A nanobody against a Clostridiaceae phosphatase-domain protein

The target is a phosphotyrosine protein phosphatase I domain-containing protein from Clostridiaceae, with this sequence: MKMAFVCNGSSARAQMAAAIGREFFKDAEISAVGSLEGETLDPMVTKVLSEDGISTENLTLKTLFDMDFDLDYALIVGCDEGGCPLVFADKVIEWDFITNLKEQGEEAYVEAKNQLKEEIKKFYMETFAS

The binder is a nanobody of 117 residues, which starts as: QVQLQESGGGLVQPGGSLRLSCAASGFTSSILLYRWYRQAPGEEREFVAFIFRSDGSTNYADSVKGRFTISRDNGKNTLYLQMNSLKPEDTAVYFCVASRANENASWGQGTQVTVSS

Backbone model:
């Protein structure tokens, strides 16, 4: 199963979602996708997730230009002023309420983490767990 | 709404060829990407190939590269999969898939391909 968490712009929310997603979807191939070239793992994402014991090691980071087109799920978790990313998957889900992290402090990262933990757990329970 | 109807499946010997067709009807002008998927008994659906409507660019799963060719006839809203050098492991139901950006894909009902000696 292939799954991508996708942002337009910075992939920080996608990175957070992908790390959380790995806790639920242990057999899935998961990537974090953004539109900016050369992005690395956001240190604040790692910091905030480590407080919950969630690892960010070996996250797959991609851009919209090298994103897979054979995805089973594409989950849009961040849009910017230019709109939402263009994605193709068997199923597309948009969470347009995840707190924007642009120029925000640690509190915004914690809020986005809590939103993503709740939504990813709900998605897992509704779709895969019986 | 987009409706997709596959045809051209059947029984073929190893090393043989088949050409699958997919007729698209309904609201097709917003489709940006066409794909072929396949599913063998008891397995998950597997990506085979895609073609972009706008520029005709293509990509293939490694398992079919050099053997399969995706193409389309824009004037007839028809998608094709030419399958050459068929192997027993290509046995599956083949699905035509149409996608708009940021929406769930539309799937055909599938056509059976069986490669058997």
């Amino acid at each position: 199963m292939k799954m991508a968490f996708v942002c337009n712009g910075s992939s920080a929310r996608a990175q957070m979602a992908a790390a959380i997603g790995r806790e639920f979807f242990k057999d899935a191939e998961i990537s974090a996708v953004g539109s900016l070239e050369g992005e690395t793992l956001d240190p604040m994402v790692t910091k905030v997730l480590s407080e919950d014991g969630i690892s960010t090691e070996n996250l797959t980071l991609k851009t919209l230009f090298d994103m897979d087109f054979d995805l089973d799920y594409a989950l849009i978790v961040g849009c910017d002023e230019g709109g939402c990313p263009l994605v193709f998957a068997d199923k597309v889900i948009e969470w347009d309420f995840i707190t924007n992290l642009k120029e925000q402090g640690e509190e915004a990262y914690v809020e986005a983490k809590n939103q993503l933990k709740e939504e990813i757990k709900k998605f897992y329970m509704e779709t895969f767990a019986s | 709404q987009v409706q997709l109807q596959e045809s051209g499946g059947g029984l073929v010997q190893p090393g043989g060829s088949l050409r699958l067709s997919c007729a698209a009807s309904g609201f097709t002008s917003s489709i940006l990407l066409y794909r072929w998927y396949r599913q063998a008994p008891g397995e998950e659906r597997e990506f085979v190939a895609f073609i972009f409507r706008s520029d005709g660019s293509t990509n293939y799963a490694d398992s079919v590269k050099g053997r399969f060719t995706i193409s389309r006839d824009n004037g007839k809203n028809t998608l094709y999969l030419q399958m050459n050098s068929l192997k027993p492991e290509d046995t599956a139901v083949y699905f035509c898939v149409a996608s708009r950006a940021n929406e769930n894909a539309s799937w055909g009902q599938g056509t059976q391909v069986t490669v058997s000696s």

Residues are numbered sequentially along each chain, with no antibody numbering scheme. All structures and outcomes here are computed, and none has been checked by experiment.

The site consists of the target's loop residues Phe69 to Leu71 and Cys84 to Asp90, plus Ile76, Lys91 and Val92 in strands. At the start, the binder's Leu33, Phe50 and Phe52 lie against target Phe69, and its Leu32, Leu33 and Ala101 against target Phe88. The third binding loop, CDR3, makes hydrogen bonds along the target's backbone between Pro85 and Val92.

True or false: with Asp55Ser, the binder is predicted to bind less well than the starting design? True. Binder Asp55, in CDR2, has no lasting contact with the target, yet with serine there the complex cannot be modelled with confidence. The contacts do not explain this, though aspartate may help shape the loop. The edit is dropped.

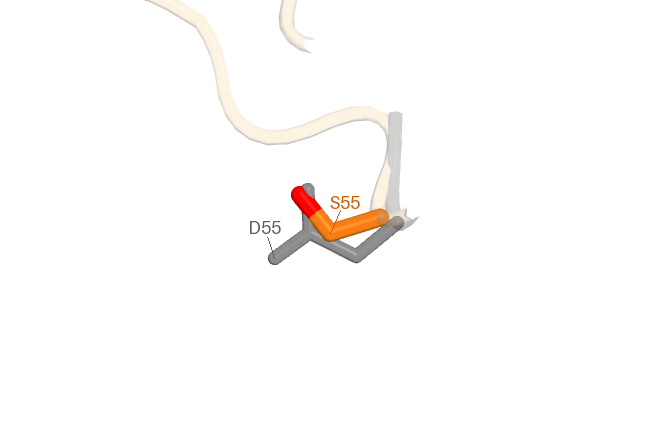
Asp55Ser, with the old side chain gray and the new one orange; target residues, blue in these close-ups, are too distant to appear here. Here and below, any dashes link polar atoms that lie close in one sampled model; a bond that most other predictions lack is treated as absent in the text.

What does Ala101Arg do to the predicted interaction? It loosens it. Binder Ala101, in CDR3, rests its methyl group against target Phe88, while the arginine mutant has no reliable docked position. A long, charged side chain probably fits poorly in this nonpolar spot, and alanine stays.

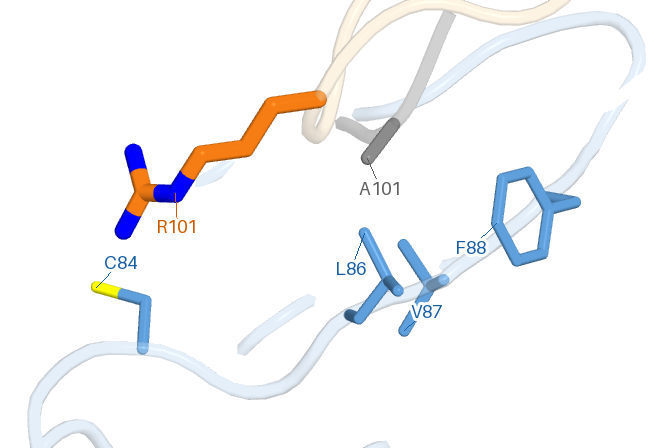
Ala101Arg with target Cys84, Leu86, Val87 and Phe88.

How does Leu32Trp alter the modelled interaction? It diminishes it. Binder Leu32, in CDR1, touches target Phe88. Tryptophan could in principle stack on that ring, but the mutant cannot be placed confidently, which suggests that its rigid double ring is too bulky. The edit is discarded.

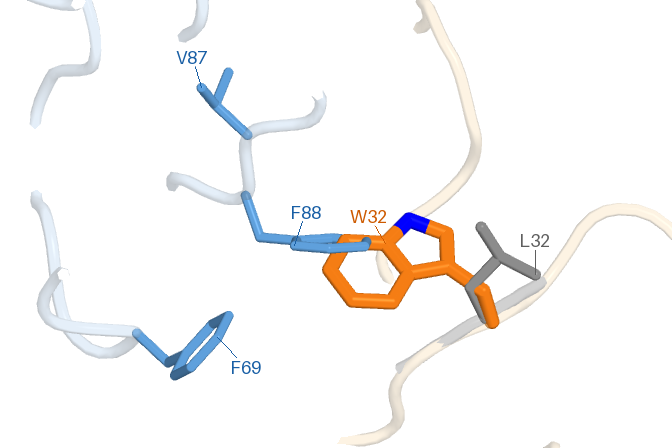
Leu32Trp, laid onto the earlier design's pose, with target Phe69, Val87 and Phe88.

Does Leu33Asn strengthen the binder's predicted hold on the target? No, the hold gets weaker. Binder Leu33, in CDR1, bridges target Phe69 and Phe88, and with asparagine no dependable arrangement emerges. The two side chains are similar in size, but a polar amide is probably a poor partner for these oily rings. Leucine stays.

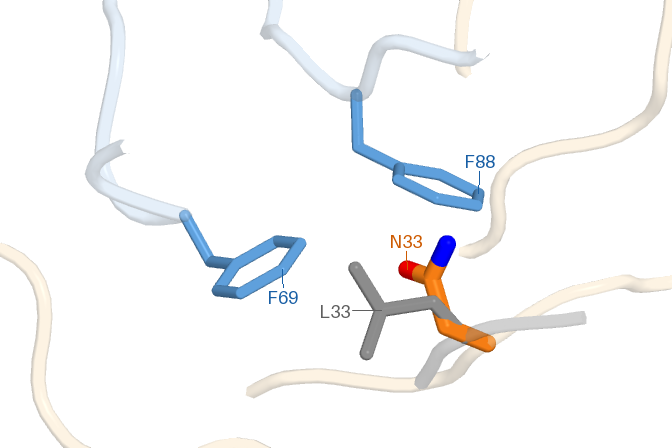
Leu33Asn, superimposed on the earlier design's pose, with target Phe69 and Phe88.

Should the Phe50Ile mutant be expected to bind worse than the best design so far? Yes, worse. Binder Phe50, in CDR2, lies against target Phe69, whereas the mutant's placement is uncertain. Isoleucine is also hydrophobic, so the loss probably reflects the reach and flat face of the ring. The edit is not kept.

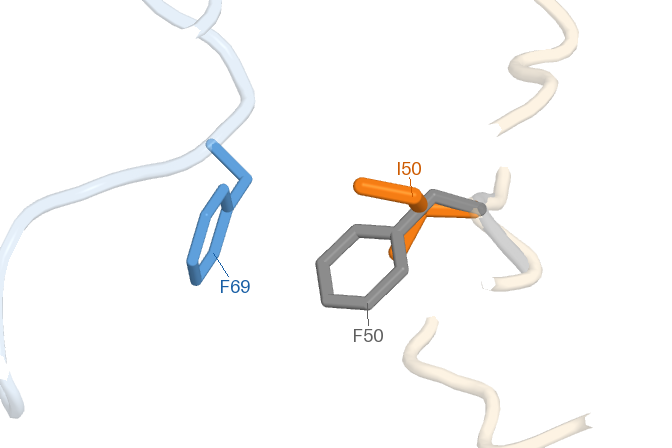
Phe50Ile, laid onto the earlier design's pose, with target Phe69.

True or false: Arg35His lowers predicted binding? True. Binder Arg35, in CDR1, hydrogen-bonds to the backbone of target Phe69, and the histidine mutant gives no trustworthy complex. Histidine can donate hydrogen bonds too, but it is shorter and usually uncharged, so it may fail to reach that backbone. Arginine stays.

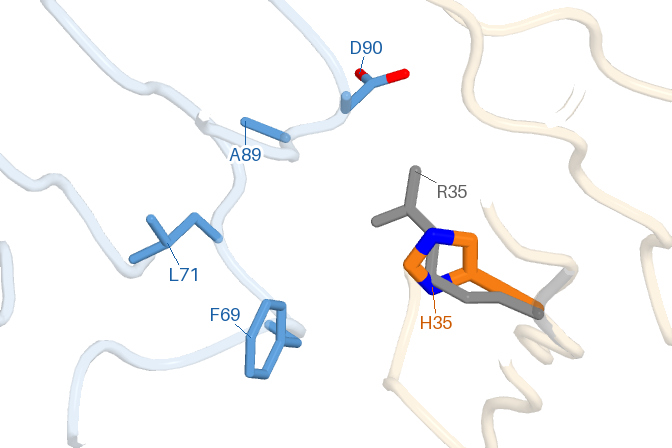
Arg35His, overlaid on the earlier design's pose, with target Phe69, Leu71, Ala89 and Asp90.

What does Leu32Glu do to the modelled interaction? It tightens it. The binder's glutamate sits against target Phe88 just as leucine did, so no new contact accounts for the gain. Perhaps its flexible carbon chain covers the ring while the charged tip stays in water, which bulky tryptophan could not do. This mutant becomes the best design so far.

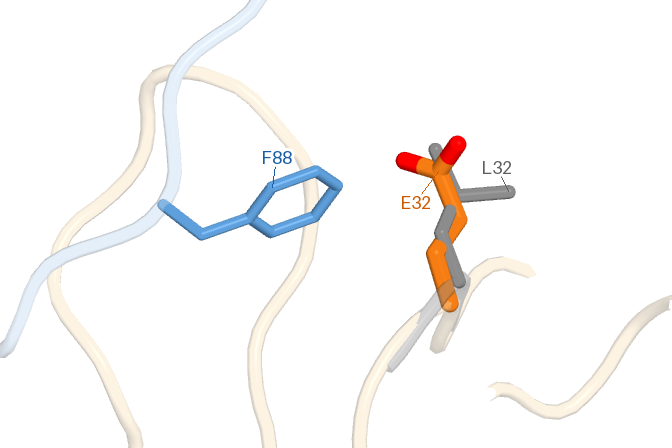
Leu32Glu with target Phe88.

How does Ser99Asn alter the predicted interaction? It diminishes it. Binder Ser99, in CDR3, only grazes target Phe88 and Ala89. Asparagine presses on Phe88 and hydrogen-bonds to the backbone of Ala89, but binder Arg35 loses its bond to the backbone of target Phe69. The larger side chain may disturb the fit around it, and the edit is dropped.

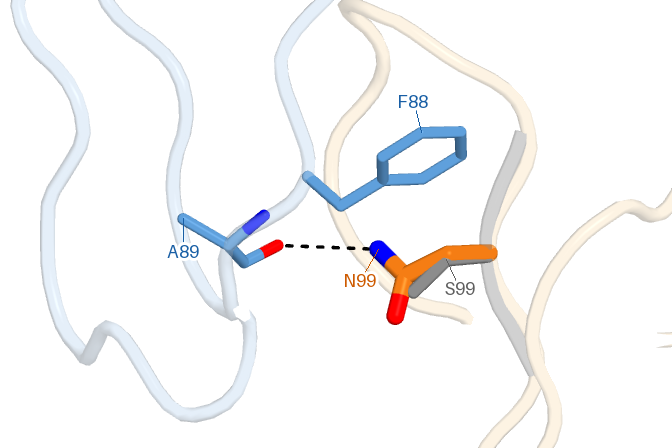
Ser99Asn with target Phe88 and Ala89.

Does Ser30Gly strengthen the computed hold on the target? Yes, it does. Neither serine nor glycine at this CDR1 position makes a persistent contact, so any effect is presumably indirect. Glycine allows backbone angles that other residues resist, which may let the loop carrying Glu32 and Leu33 settle more comfortably. The edit is carried forward alongside Leu32Glu.

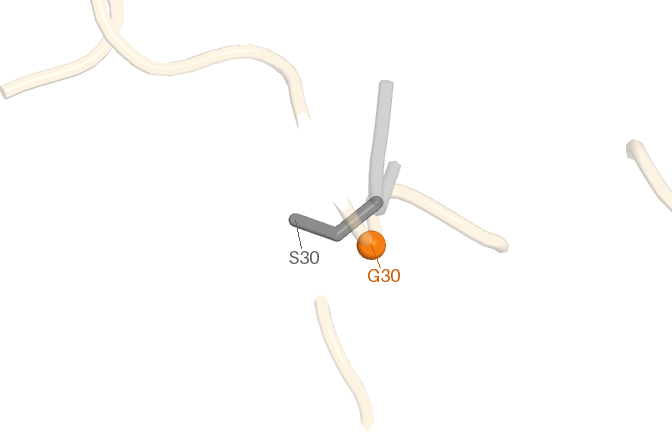
Ser30Gly, with no target residue near enough to draw.

Should the Thr58Ser mutant be expected to bind worse than the best design so far? No, it is predicted to bind better. The edit removes a methyl group from the binder's CDR2, at a position with no stable target contact before or after. The contacts leave this gain unexplained. Thr58Ser joins Leu32Glu and Ser30Gly in the best design so far.

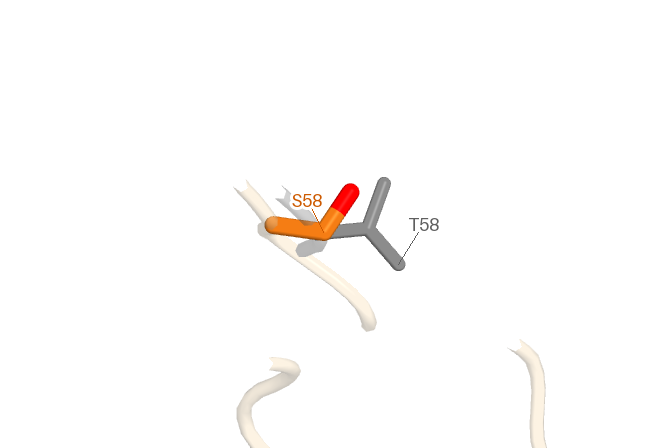
Thr58Ser, with no target residue close enough to show.

True or false: with Ala101Pro, the binder is predicted to hold the target less well? False; it holds about as well. Binder Ala101 now touches target Leu86 as well as Phe88, and proline touches both too. Taken with the arginine result, this suggests a place for a compact, nonpolar residue. With nothing gained, alanine stays.

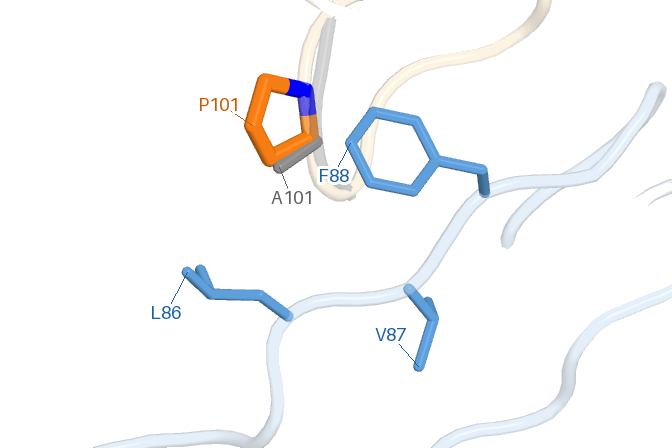
Ala101Pro with target Leu86, Val87 and Phe88.

What does Arg100Asp do to the predicted interaction? It loosens it greatly. Binder Arg100, in CDR3, merely brushes target Val87 and Phe88, yet the aspartate mutant cannot be docked with confidence. Such light contact does not explain so large a loss. Reversing the charge may be costly near this acidic target, or arginine may support the shape of CDR3. The edit is discarded.

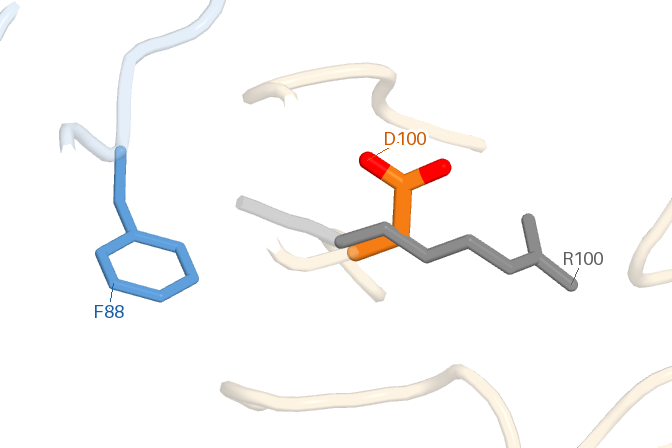
Arg100Asp, laid onto the earlier design's pose, with target Phe88.

How does Ser99Asn alter the modelled interaction now that Gly30 and Ser58 are in place? It again diminishes it. The binder's asparagine once more turns serine's glancing touch into packing on target Phe88 and a hydrogen bond to the backbone of Ala89. This time Arg35 does not lose a bond, so that loss cannot be the whole explanation for the earlier result. Serine stays.

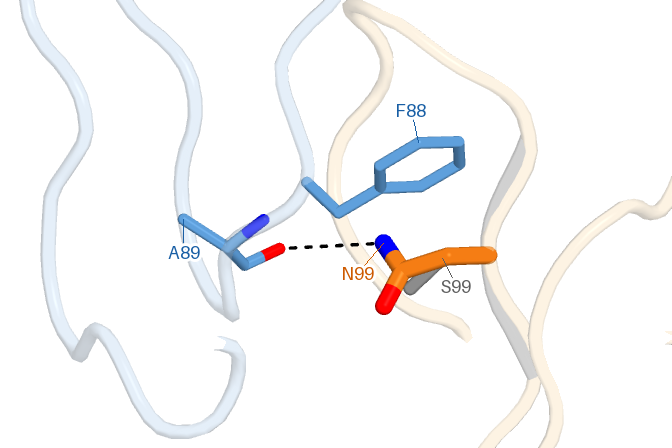
Ser99Asn in this background, with target Phe88 and Ala89.

Does Asn104Val strengthen the predicted hold? No, it becomes far weaker. Binder Asn104, in CDR3, lies along target Lys91 and hydrogen-bonds to the backbone of Val92, while the valine mutant has no convincing placement. Valine's side chain cannot form hydrogen bonds, so the edit probably removes an anchor on this target strand. It is not kept.

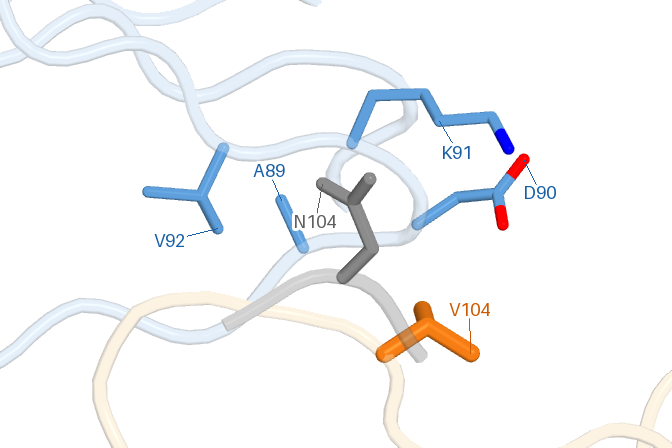
Asn104Val, superimposed on the earlier design's pose, with target Ala89, Asp90, Lys91 and Val92.

Should the Ser99Leu mutant be expected to bind worse than the best design so far? Yes, worse. Leucine rests against target Phe88 and Ala89, which serine hardly reaches. Elsewhere, binder Arg35 gains a hydrogen bond to the backbone of target Leu71, and binder Phe52 loses a contact it has by now made with target Phe88. Since polar asparagine and nonpolar leucine both do worse, size is the likely problem, and serine stays.

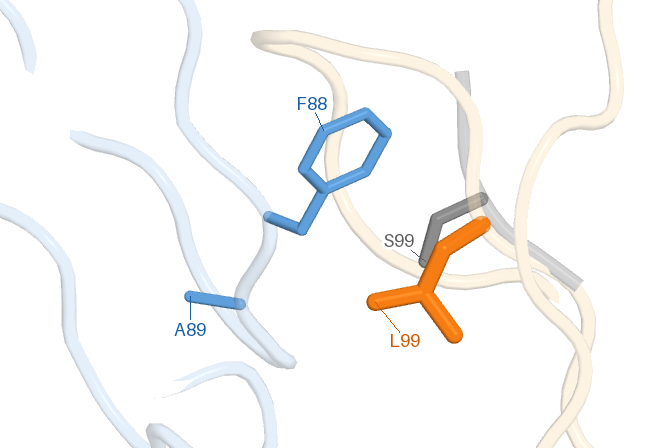
Ser99Leu with target Phe88 and Ala89.

True or false: Leu33Tyr leaves the binder with weaker predicted binding? True, and by a large margin. Binder Leu33 nestles against target Phe69 and Phe88, but with tyrosine the model finds no credible binding position. An aromatic residue can pair well with phenylalanines, yet here the ring and its hydroxyl probably need more room than there is. The edit is dropped.

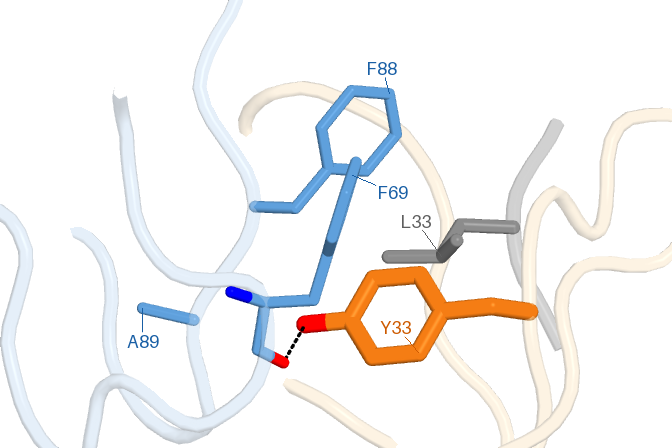
Leu33Tyr with target Phe69, Phe88 and Ala89.

What does Leu33Ile do to the computed interaction? It loosens it. The binder's isoleucine still touches both target Phe69 and Phe88, and differs from leucine only in branching nearer the backbone. Together with asparagine and tyrosine, it suggests that this position depends on exact shape as well as hydrophobicity. Leucine stays.

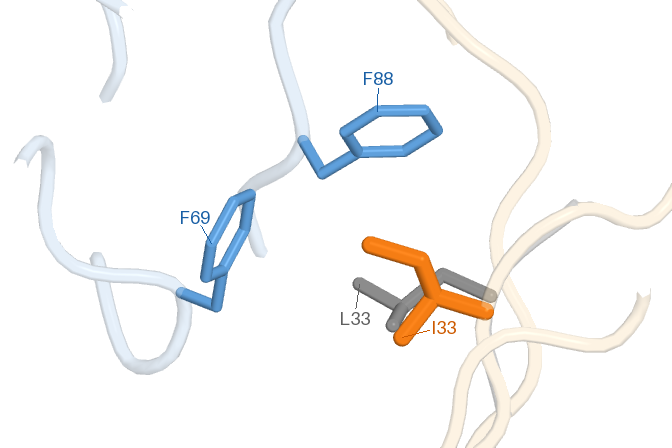
Leu33Ile with target Phe69 and Phe88.

The best design overall carries Ser30Gly, Leu32Glu and Thr58Ser. It is predicted to bind far better than the start, with moderate confidence in the modelled interface. Its sequence is: QVQLQESGGGLVQPGGSLRLSCAASGFTSGIELYRWYRQAPGEEREFVAFIFRSDGSSNYADSVKGRFTISRDNGKNTLYLQMNSLKPEDTAVYFCVASRANENASWGQGTQVTVSS

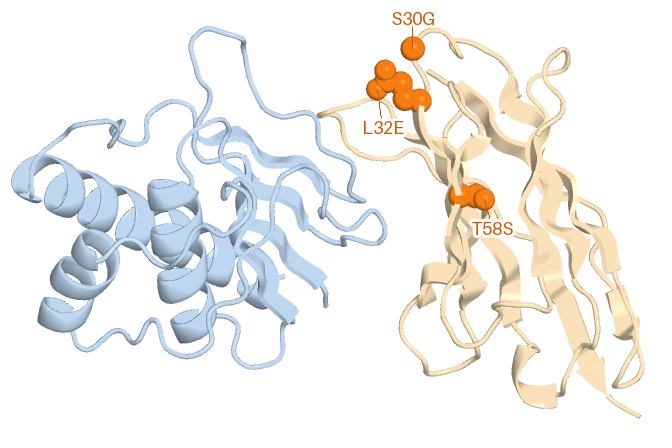
The whole final complex, with the target pale blue, the binder pale orange and the side chains that differ from the start as orange spheres.

The predictions favor a binder that fits closely around the target's Phe69 and Phe88. On the binder, that means leucine at 33 to bridge both rings, phenylalanine at 50 against Phe69, and a compact alanine or proline at 101 against Leu86 and Phe88. Glutamate is the best residue tried at 32, beside Phe88. Binder Phe52 also touches both rings, and framework Phe47 meets target Asp70, though neither is tested by an edit.

Around this core, the models favor hydrogen bonds to the target's backbone, from binder Arg35 to Phe69 and from binder Asn104 to Val92. Other binder contacts persist but are untested: Asn102 touches target Ile76 and bonds to the backbone of Pro85 and Val87, while Ala105 and framework Trp107 bond to target Asp90. Where the binder makes little or no contact, the predictions prefer Gly30, Asp55, Ser58 and Arg100, for reasons the contacts do not reveal.

The predictions argue against bulky side chains at binder positions 32, 33 and 101, against swapping Leu33 even for isoleucine, and most strongly against Leu33Tyr, Arg100Asp and Asn104Val. They also favor a small serine at 99, where larger residues touch more of the target and still fare worse.